# Design review: a nanobody against an MPN domain-containing protein

Target, an MPN domain-containing protein from Bacteroidota: MVSRGGLTATLVDVRMILKKALELSATGMIISHNHPSGKLQPSSGDKQVTKKIKEAAKVMDIMVLDHIIIAGTSYFSFADEGLM

Starting nanobody (VHH), numbered sequentially rather than by an antibody scheme: DVQLVESGGGLVQPGGSLRLSCAASGFTINDYVMGWFRQAPGKEREFIGAILPGVDYTYYAVSEKGRFTISRDNSKNTLYLQMNSLRPEDTAVYYCAAADGLVILLISPGFFDYWGQGTLVTVSS

Folding the sequences together gives this model.
């Protein structure tokens, strides 16, 4: 079971996410995390993490389809903004 | 006791539209990843799309993009699937499903913990 809020620690959790995806024979995933500040814009760290998990998943034929930043009831989609 | 009950299935002509409902009890749908799957005779369960908890972000399988819309009504604790431009190949039993996954959605039936019994949609002239 993937932990709630685990994406904030995603660099540490990438192996656990991919292990679960392999166990379930998943072909794709959508990842998300919160910005407690309320700001929707991705940080440079967010962009780097997205690239890293996307590359790692791709080696296993698993697509990272989107990365969603959540602030309250609003969200920012990497895919919608052309950043995937 | 957790329960998902789909309704709204039936016979529809090609090109027609249908709205499926999934009434949930025993949990709040806005706290869960909610998804729709379908299973045609002799085939594996196929992912249609999902909506994330707390926000109106939806993701759709590429093959269904543009024809199907997922929404929820939190006041009725109900998930919907609006299906337009229906084709005979859309004939299947449609299932709604729920997963407790706030950080990640994995595209796999095994990711989802709760399932409805399904509602049959037949697209035929």

Every structure and binding effect described here was computed with a structure prediction model, not measured.

## The CDR2 patch and the CDR3 strand

Variant 1, p.Tyr57Phe + p.Asp113Trp, left predicted binding essentially unchanged from the starting design, which stayed the reference. In CDR2, Tyr57 had rested against target Ile30, Asp66, Ile68 and Tyr75 and hydrogen-bonded to Asp66. Phenylalanine gave up the bond but kept those neighbours, suggesting that the ring mattered more than its hydroxyl. CDR3 position 113 made no lasting target contact with either side chain.

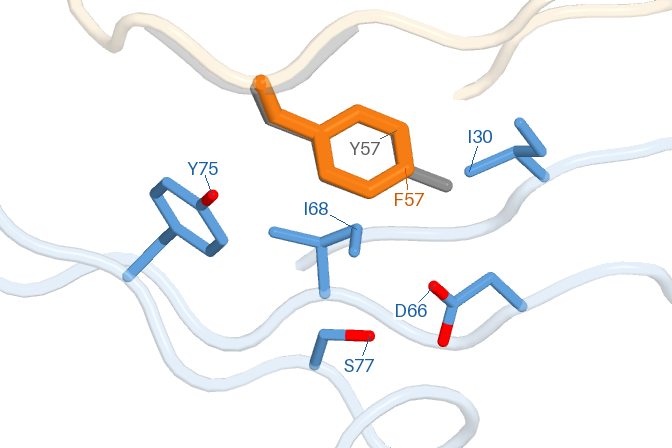
The p.Tyr57Phe change, with the old side chain in gray, the new one in orange, and target Ile30, Asp66, Ile68 and Tyr75 in blue. Dashes in these pictures mark polar contacts in a single prediction; the discussion ignores those that don't recur across predictions.

Variant 2, p.Val55Trp + p.Leu106Phe, was predicted to weaken binding severely. CDR2 Val55 had sat against target Ile70, Thr73 and Tyr75, and CDR3 Leu106 among target Lys20, Ala21, Ala26 and Met29. With both enlarged, the nanobody could no longer be placed reliably. Crowding at either site was a plausible cause.

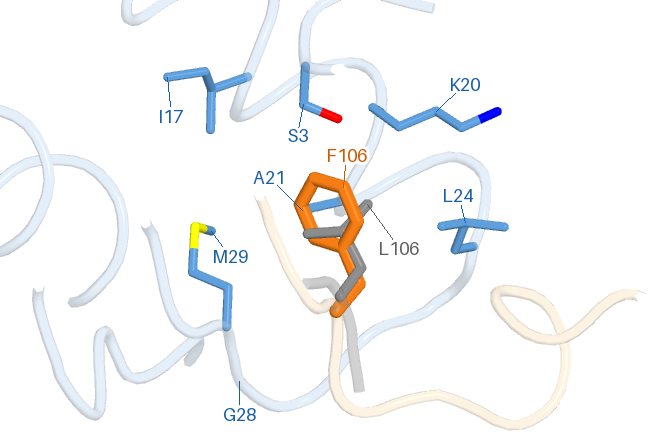
The p.Leu106Phe change beside target Lys20, Ala21, Leu24 and Met29.

With p.Tyr57Phe alone, in variant 3, predicted binding was about the same, and the change was not kept. The ring still met target Ile30, Ile68 and Tyr75 but lost Asp66. That hydrogen bond appeared dispensable, perhaps because water could satisfy the aspartate equally well.

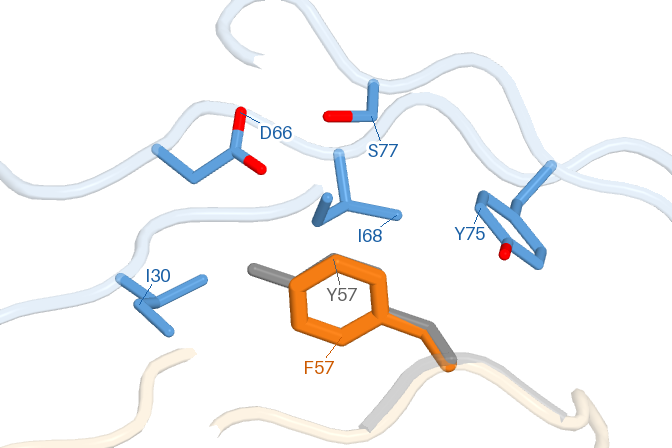
The p.Tyr57Phe change among target Ile30, Asp66, Ile68 and Tyr75.

Variant 4 combined p.Leu102Phe + p.Ser108Gly, and predicted binding was greatly reduced. In CDR3, Leu102 had made a backbone hydrogen bond to target Ser32, while Ser108 had bonded to the backbone of target Leu24 and touched both Leu24 and Ala26. The variant yielded no trustworthy arrangement of the complex, so its contacts could not reveal which change was responsible.

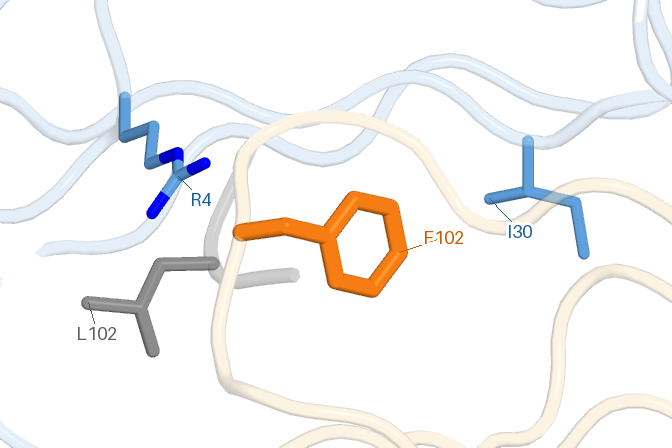
The p.Leu102Phe change with target Arg4 and Ile30.

Variant 5, p.Leu102Ser, was predicted to strengthen binding and became the reference. The backbone bond from binder position 102 to target Ser32 disappeared, and the serine found no consistent partner. The contacts did not explain the gain, although a small polar residue may have suited this part of the loop better than leucine.

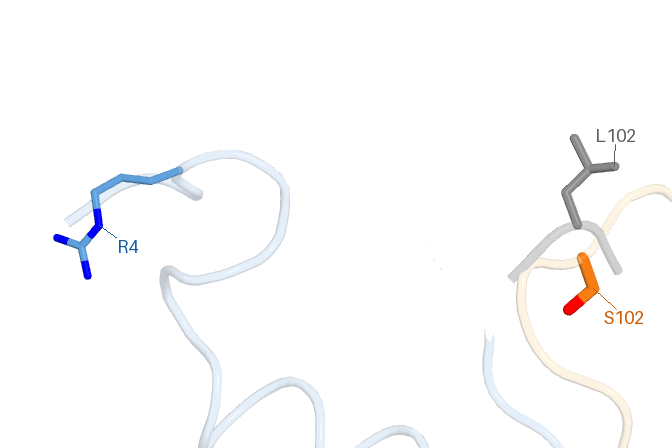
The p.Leu102Ser change with target Arg4.

In variant 6, p.Asp56Ile + p.Ser108Gly, predicted binding was sharply reduced. CDR2 position 56 only grazed target Tyr75, before and after. Gly108 lost the serine's hydrogen bond and its packing against target Leu24 and Ala26, though binder Leu106 picked up contact with Ala26. Glycine lacks a hydroxyl and loosens a backbone, so it may have unfastened this end of CDR3, but a cost from Ile56 could not be excluded.

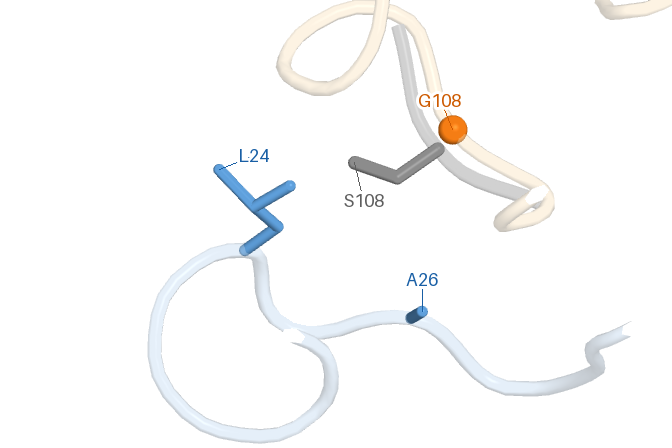
The p.Ser108Gly change beside target Leu24 and Ala26.

Variant 7 introduced p.Tyr57Phe + p.Val103Asn, and predicted binding was improved, so both entered the reference. Phe57 again lay against target Ile30, Ile68 and Tyr75 without bonding to Asp66. In CDR3, Asn103 preserved the backbone hydrogen bonds that valine had made with target Ser32. The earlier neutrality of Phe57 pointed toward Asn103, but that test used a different reference, and no new contact accounted for the gain.

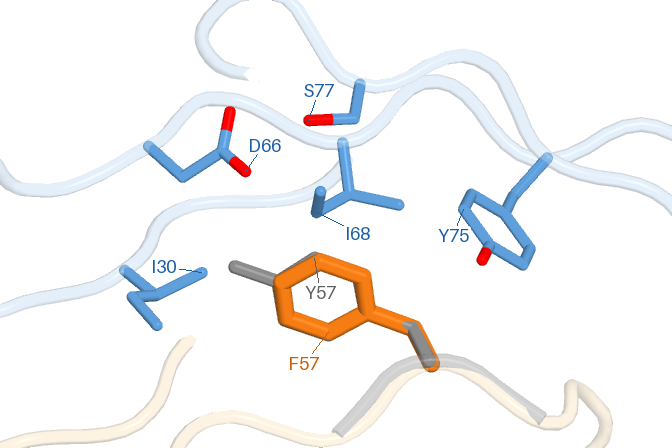
The p.Tyr57Phe change with target Ile30, Asp66, Ile68, Tyr75 and Ser77.

## CDR3 against the target helix

Variant 8, p.Leu106Val + p.Gly110Asp, was predicted to weaken binding. Leu106 had reached Lys20 and Ala21 on the target helix and Met29 on the following strand. The shorter valine lost these, touching only target Leu24 and Ala26. Binder Phe111 gained contact with target Lys20, and binder Ser108 lost target Ala26. Position 110 merely brushed target Leu24 either way, making lost reach at 106 the likelier, though unproven, cause.

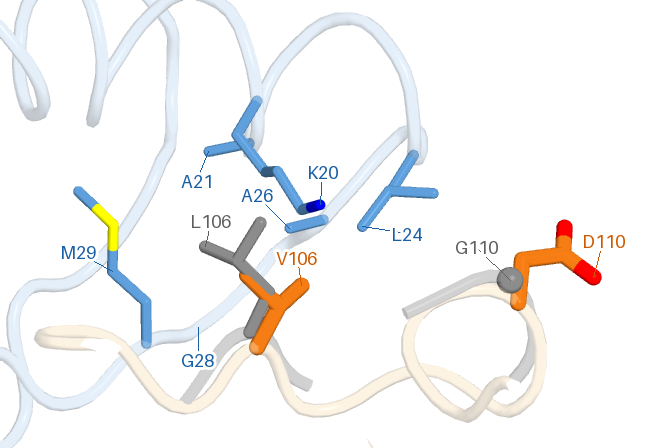
The p.Leu106Val + p.Gly110Asp changes near target Lys20, Ala21, Leu24, Ala26 and Met29.

For variant 9, p.Ser108Gly + p.Phe111Tyr, predicted binding was reduced. Both rings at CDR3 position 111 leaned on target Leu24, whereas Gly108 again gave up the bond to that residue's backbone and the contact with target Ala26. Binder Ile104 also came away from target Ile31. The pattern fitted an anchoring role for Ser108 without isolating it.

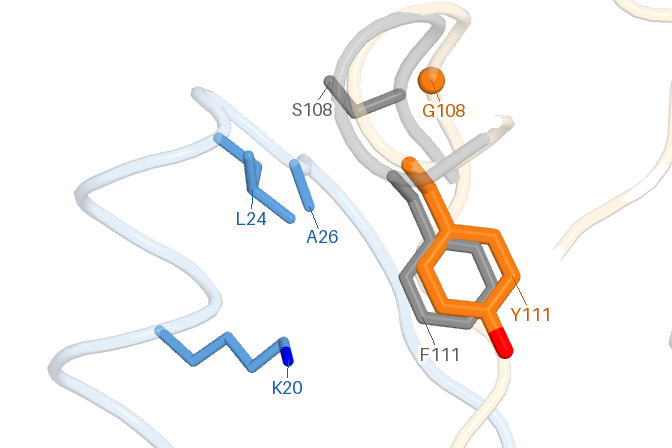
The p.Ser108Gly + p.Phe111Tyr changes near target Lys20, Leu24 and Ala26.

The single change in variant 10, p.Phe111Thr, was predicted to weaken binding. Threonine scarcely reached target Leu24, on which the phenyl ring had rested. Binder Leu106 gained contact with that leucine, but apparently could not replace the broad nonpolar cover of an aromatic side chain.

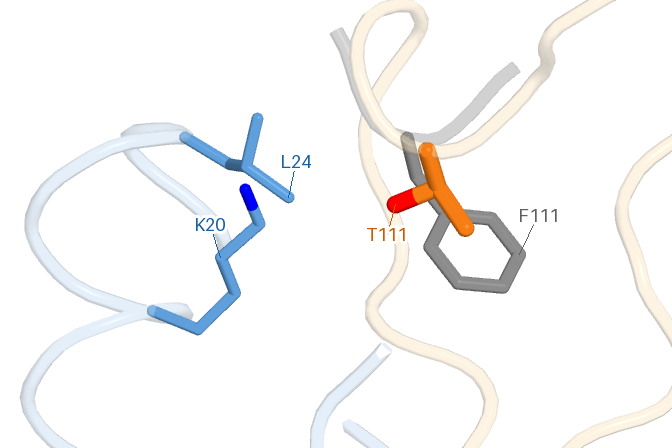
The p.Phe111Thr change beside target Lys20 and Leu24.

## The paired strands and the surrounding loops

Variant 11 carried p.Ile104Thr + p.Ser108Arg, and its predicted binding was reduced. CDR3 Ile104 had nestled among target Ile17, Met29 and Ile31, a hydrophobic group that the smaller, polar threonine only skimmed. Arg108 lay along target Leu24, Ser25 and Ala26, bonding to the backbone of Ser25 instead of Leu24, and binder Val55 gained target Ser74. Poorer packing at 104 was a reasonable explanation, though arginine may have contributed.

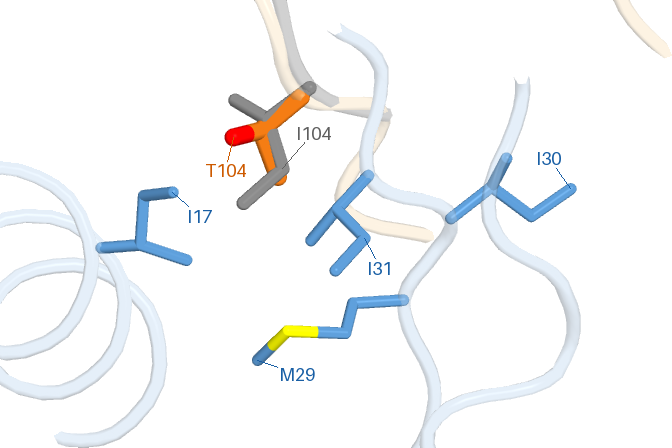
The p.Ile104Thr change among target Ile17, Met29, Ile30 and Ile31.

Variant 12, p.Ile107Ser, was predicted to weaken binding greatly. CDR3 Ile107 had paired backbone to backbone with target Gly28 while touching Gly28 and Leu65. Serine held none of these contacts. Binder Ser108 also lost target Ala26, while binder Phe111 gained target Lys20. Because serine has the same backbone groups, the lost bond suggested that the branched, nonpolar side chain had held the strand in place.

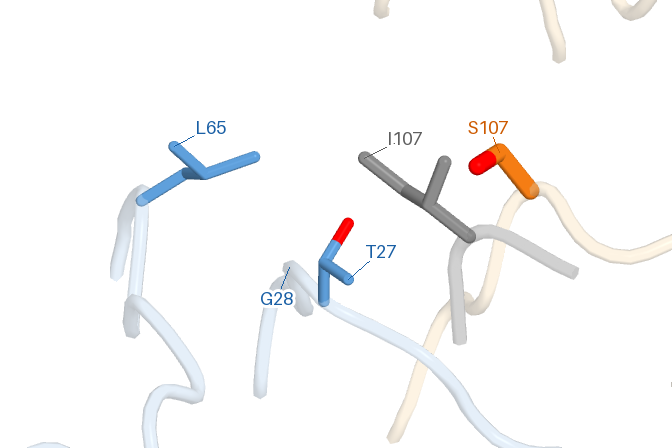
The p.Ile107Ser change beside target Thr27, Gly28 and Leu65.

With p.Gly54Glu + p.Phe111Gln, in variant 13, predicted binding was reduced. CDR2 position 54 stayed at the fringe of target loop residues Gly72 and Thr73. Gln111, like threonine before it, kept only a glancing contact with target Leu24. This agreed with a preference for a ring there, although replacing the flexible Gly54 may have had its own cost.

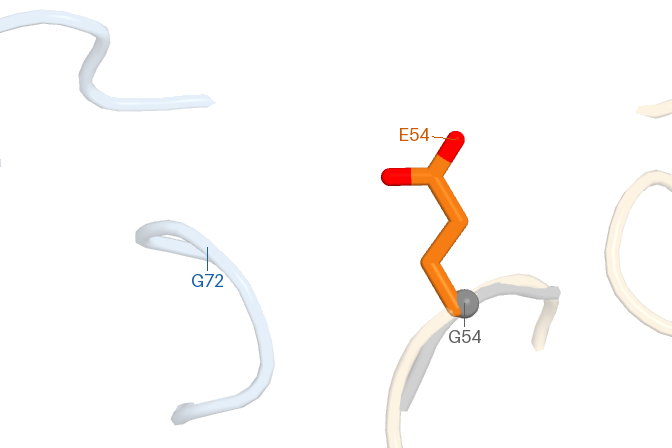
The p.Gly54Glu change near target Gly72.

In variant 14, p.Leu106Asp, predicted binding was reduced by a large margin. Aspartate retained target Ala26 but lost Lys20, Ala21 and Met29. The disturbance spread: binder Val55 left target Tyr75, binder Ile104 exchanged target Ile31 for Lys20, and binder Ser108 lost its bond to target Leu24. Burying a carboxylate in this largely nonpolar site was probably too costly, even with a lysine nearby.

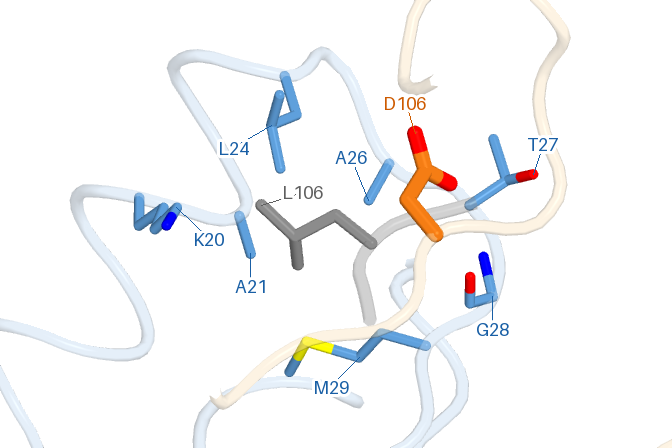
The p.Leu106Asp change among target Lys20, Ala21, Leu24, Ala26 and Met29.

Variant 15, p.Gly54Ala + p.Ser108Arg, was predicted to weaken binding. Ala54 hardly met target Gly72 and Thr73, just as glycine had hardly done. Arg108 kept the bond to the backbone of target Leu24 and extended its packing from Ala26 to Leu24 and Ser25, while binder Val55 gained target Ser74. These added contacts left the loss unexplained; restricting the loop at 54 or immobilising a long arginine were both possible costs.

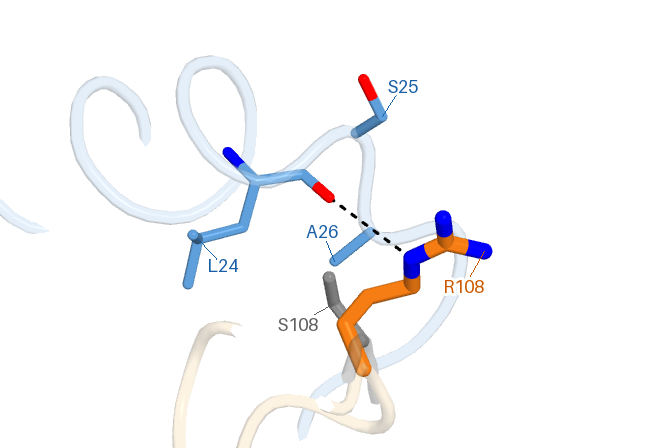
The p.Ser108Arg change beside target Leu24, Ser25 and Ala26.

Variant 16 paired p.Val33Asp + p.Ile104Val, and predicted binding was improved, making it the reference. CDR1 position 33 had no persistent target contact before or after. Val104 kept target Ile17 and Met29 but no longer reached Ile31. Unlike the similarly sized threonine, valine is wholly nonpolar, which may be why it was accommodated. The contacts offered no reason for an actual gain, and neither change could be credited alone.

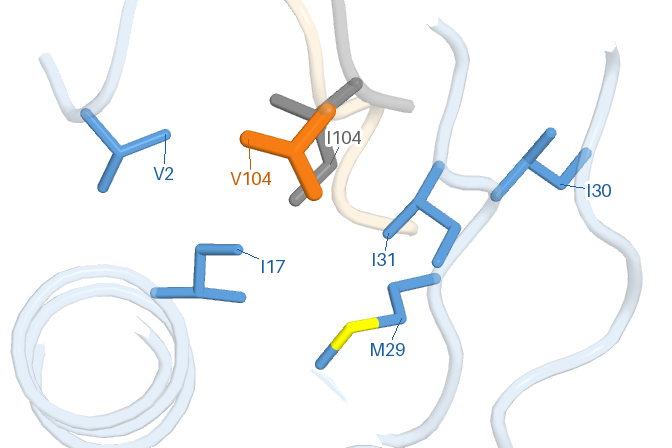
The p.Ile104Val change among target Ile17, Met29, Ile30 and Ile31.

## The flanks of the CDR3 strand

Variant 17, p.Phe111Tyr, left predicted binding effectively unchanged and was not adopted. Tyrosine touched target Leu24 more lightly, but binder Leu106 gained target Ala26 and binder Ile107 added a backbone bond with target Thr27, possibly in compensation. This tolerance, although seen on a later reference, made Gly108 the likelier source of the loss in variant 9.

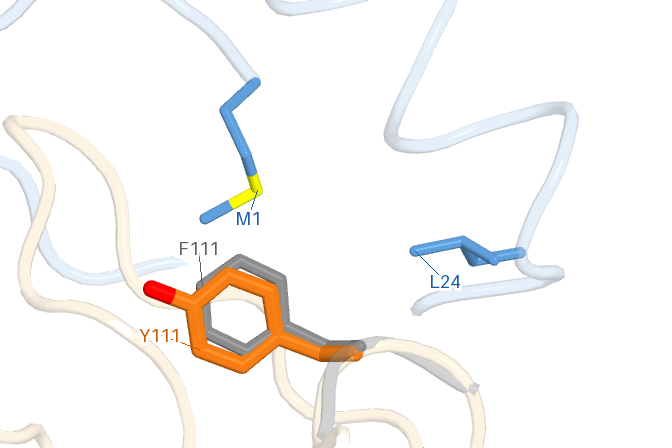
The p.Phe111Tyr change with target Met1 and Leu24.

Variant 18, p.Asn103Ile, was predicted to weaken binding. Isoleucine kept the backbone pairing with target Ser32 and even added contact with target Ile17, so the contacts did not account for the result. Together with variant 7, it suggested that position 103 suited polar asparagine better than a branched hydrophobic residue.

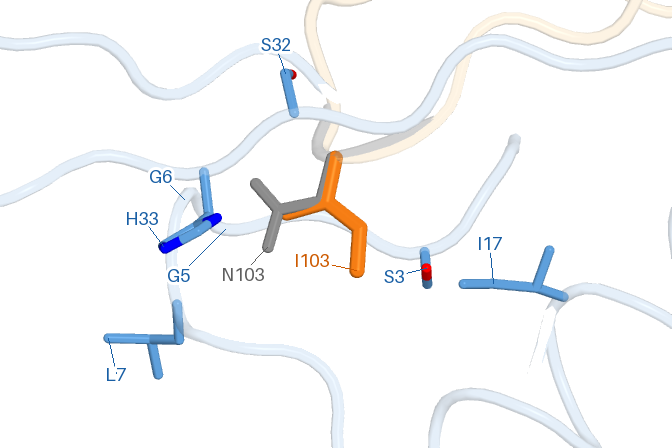
The p.Asn103Ile change near target Gly5, Ile17, Ser32 and His33.

## The interface as a whole

The best design was variant 16, which carried p.Val33Asp + p.Tyr57Phe + p.Leu102Ser + p.Val103Asn + p.Ile104Val relative to the start. Its predicted binding was greatly improved over the starting design, and its interface was modelled with confidence.

Final sequence: DVQLVESGGGLVQPGGSLRLSCAASGFTINDYDMGWFRQAPGKEREFIGAILPGVDFTYYAVSEKGRFTISRDNSKNTLYLQMNSLRPEDTAVYYCAAADGSNVLLISPGFFDYWGQGTLVTVSS

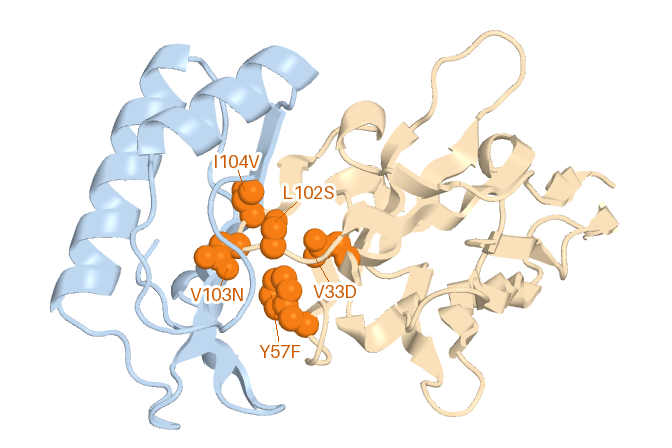
The whole final complex, with the target in pale blue, the binder in pale orange and side chains that differ from the start as orange spheres.

The predictions favored a CDR3 that ran alongside the target strand, with binder residues 103, 105 and 107 bonded backbone to backbone with target Ser32, Ile30 and Gly28. Aliphatic side chains appeared to support this pairing: valine or isoleucine at 104 against target Ile17 and Met29, leucine at 106 between the target helix and strand, and isoleucine at 107 over target Gly28. Around target Leu24, the favored binder residues were a hydrogen-bonding serine at 108 and phenylalanine or tyrosine at 111. At the other end of the strand, the predictions preferred polar Ser102 and Asn103.

CDR2 supplied a second, mostly hydrophobic patch. Position 57 accepted either phenylalanine or tyrosine against target Ile30, Ile68 and Tyr75, and Val55 covered target Ile70, Thr73 and Tyr75. Binder Leu52, Tyr59 and Leu105 also lay in the interface but were never varied.

The clearest changes to avoid were aspartate at 106 and serine at 107, each predicted to weaken binding greatly on its own, followed by threonine at 111 and isoleucine at 103. Glycine or arginine at 108, threonine at 104, glutamine at 111, valine at 106, replacements for Gly54, and aromatic bulk at 55, 102 or 106 were disfavored only in combination with other changes, so those warnings were less certain.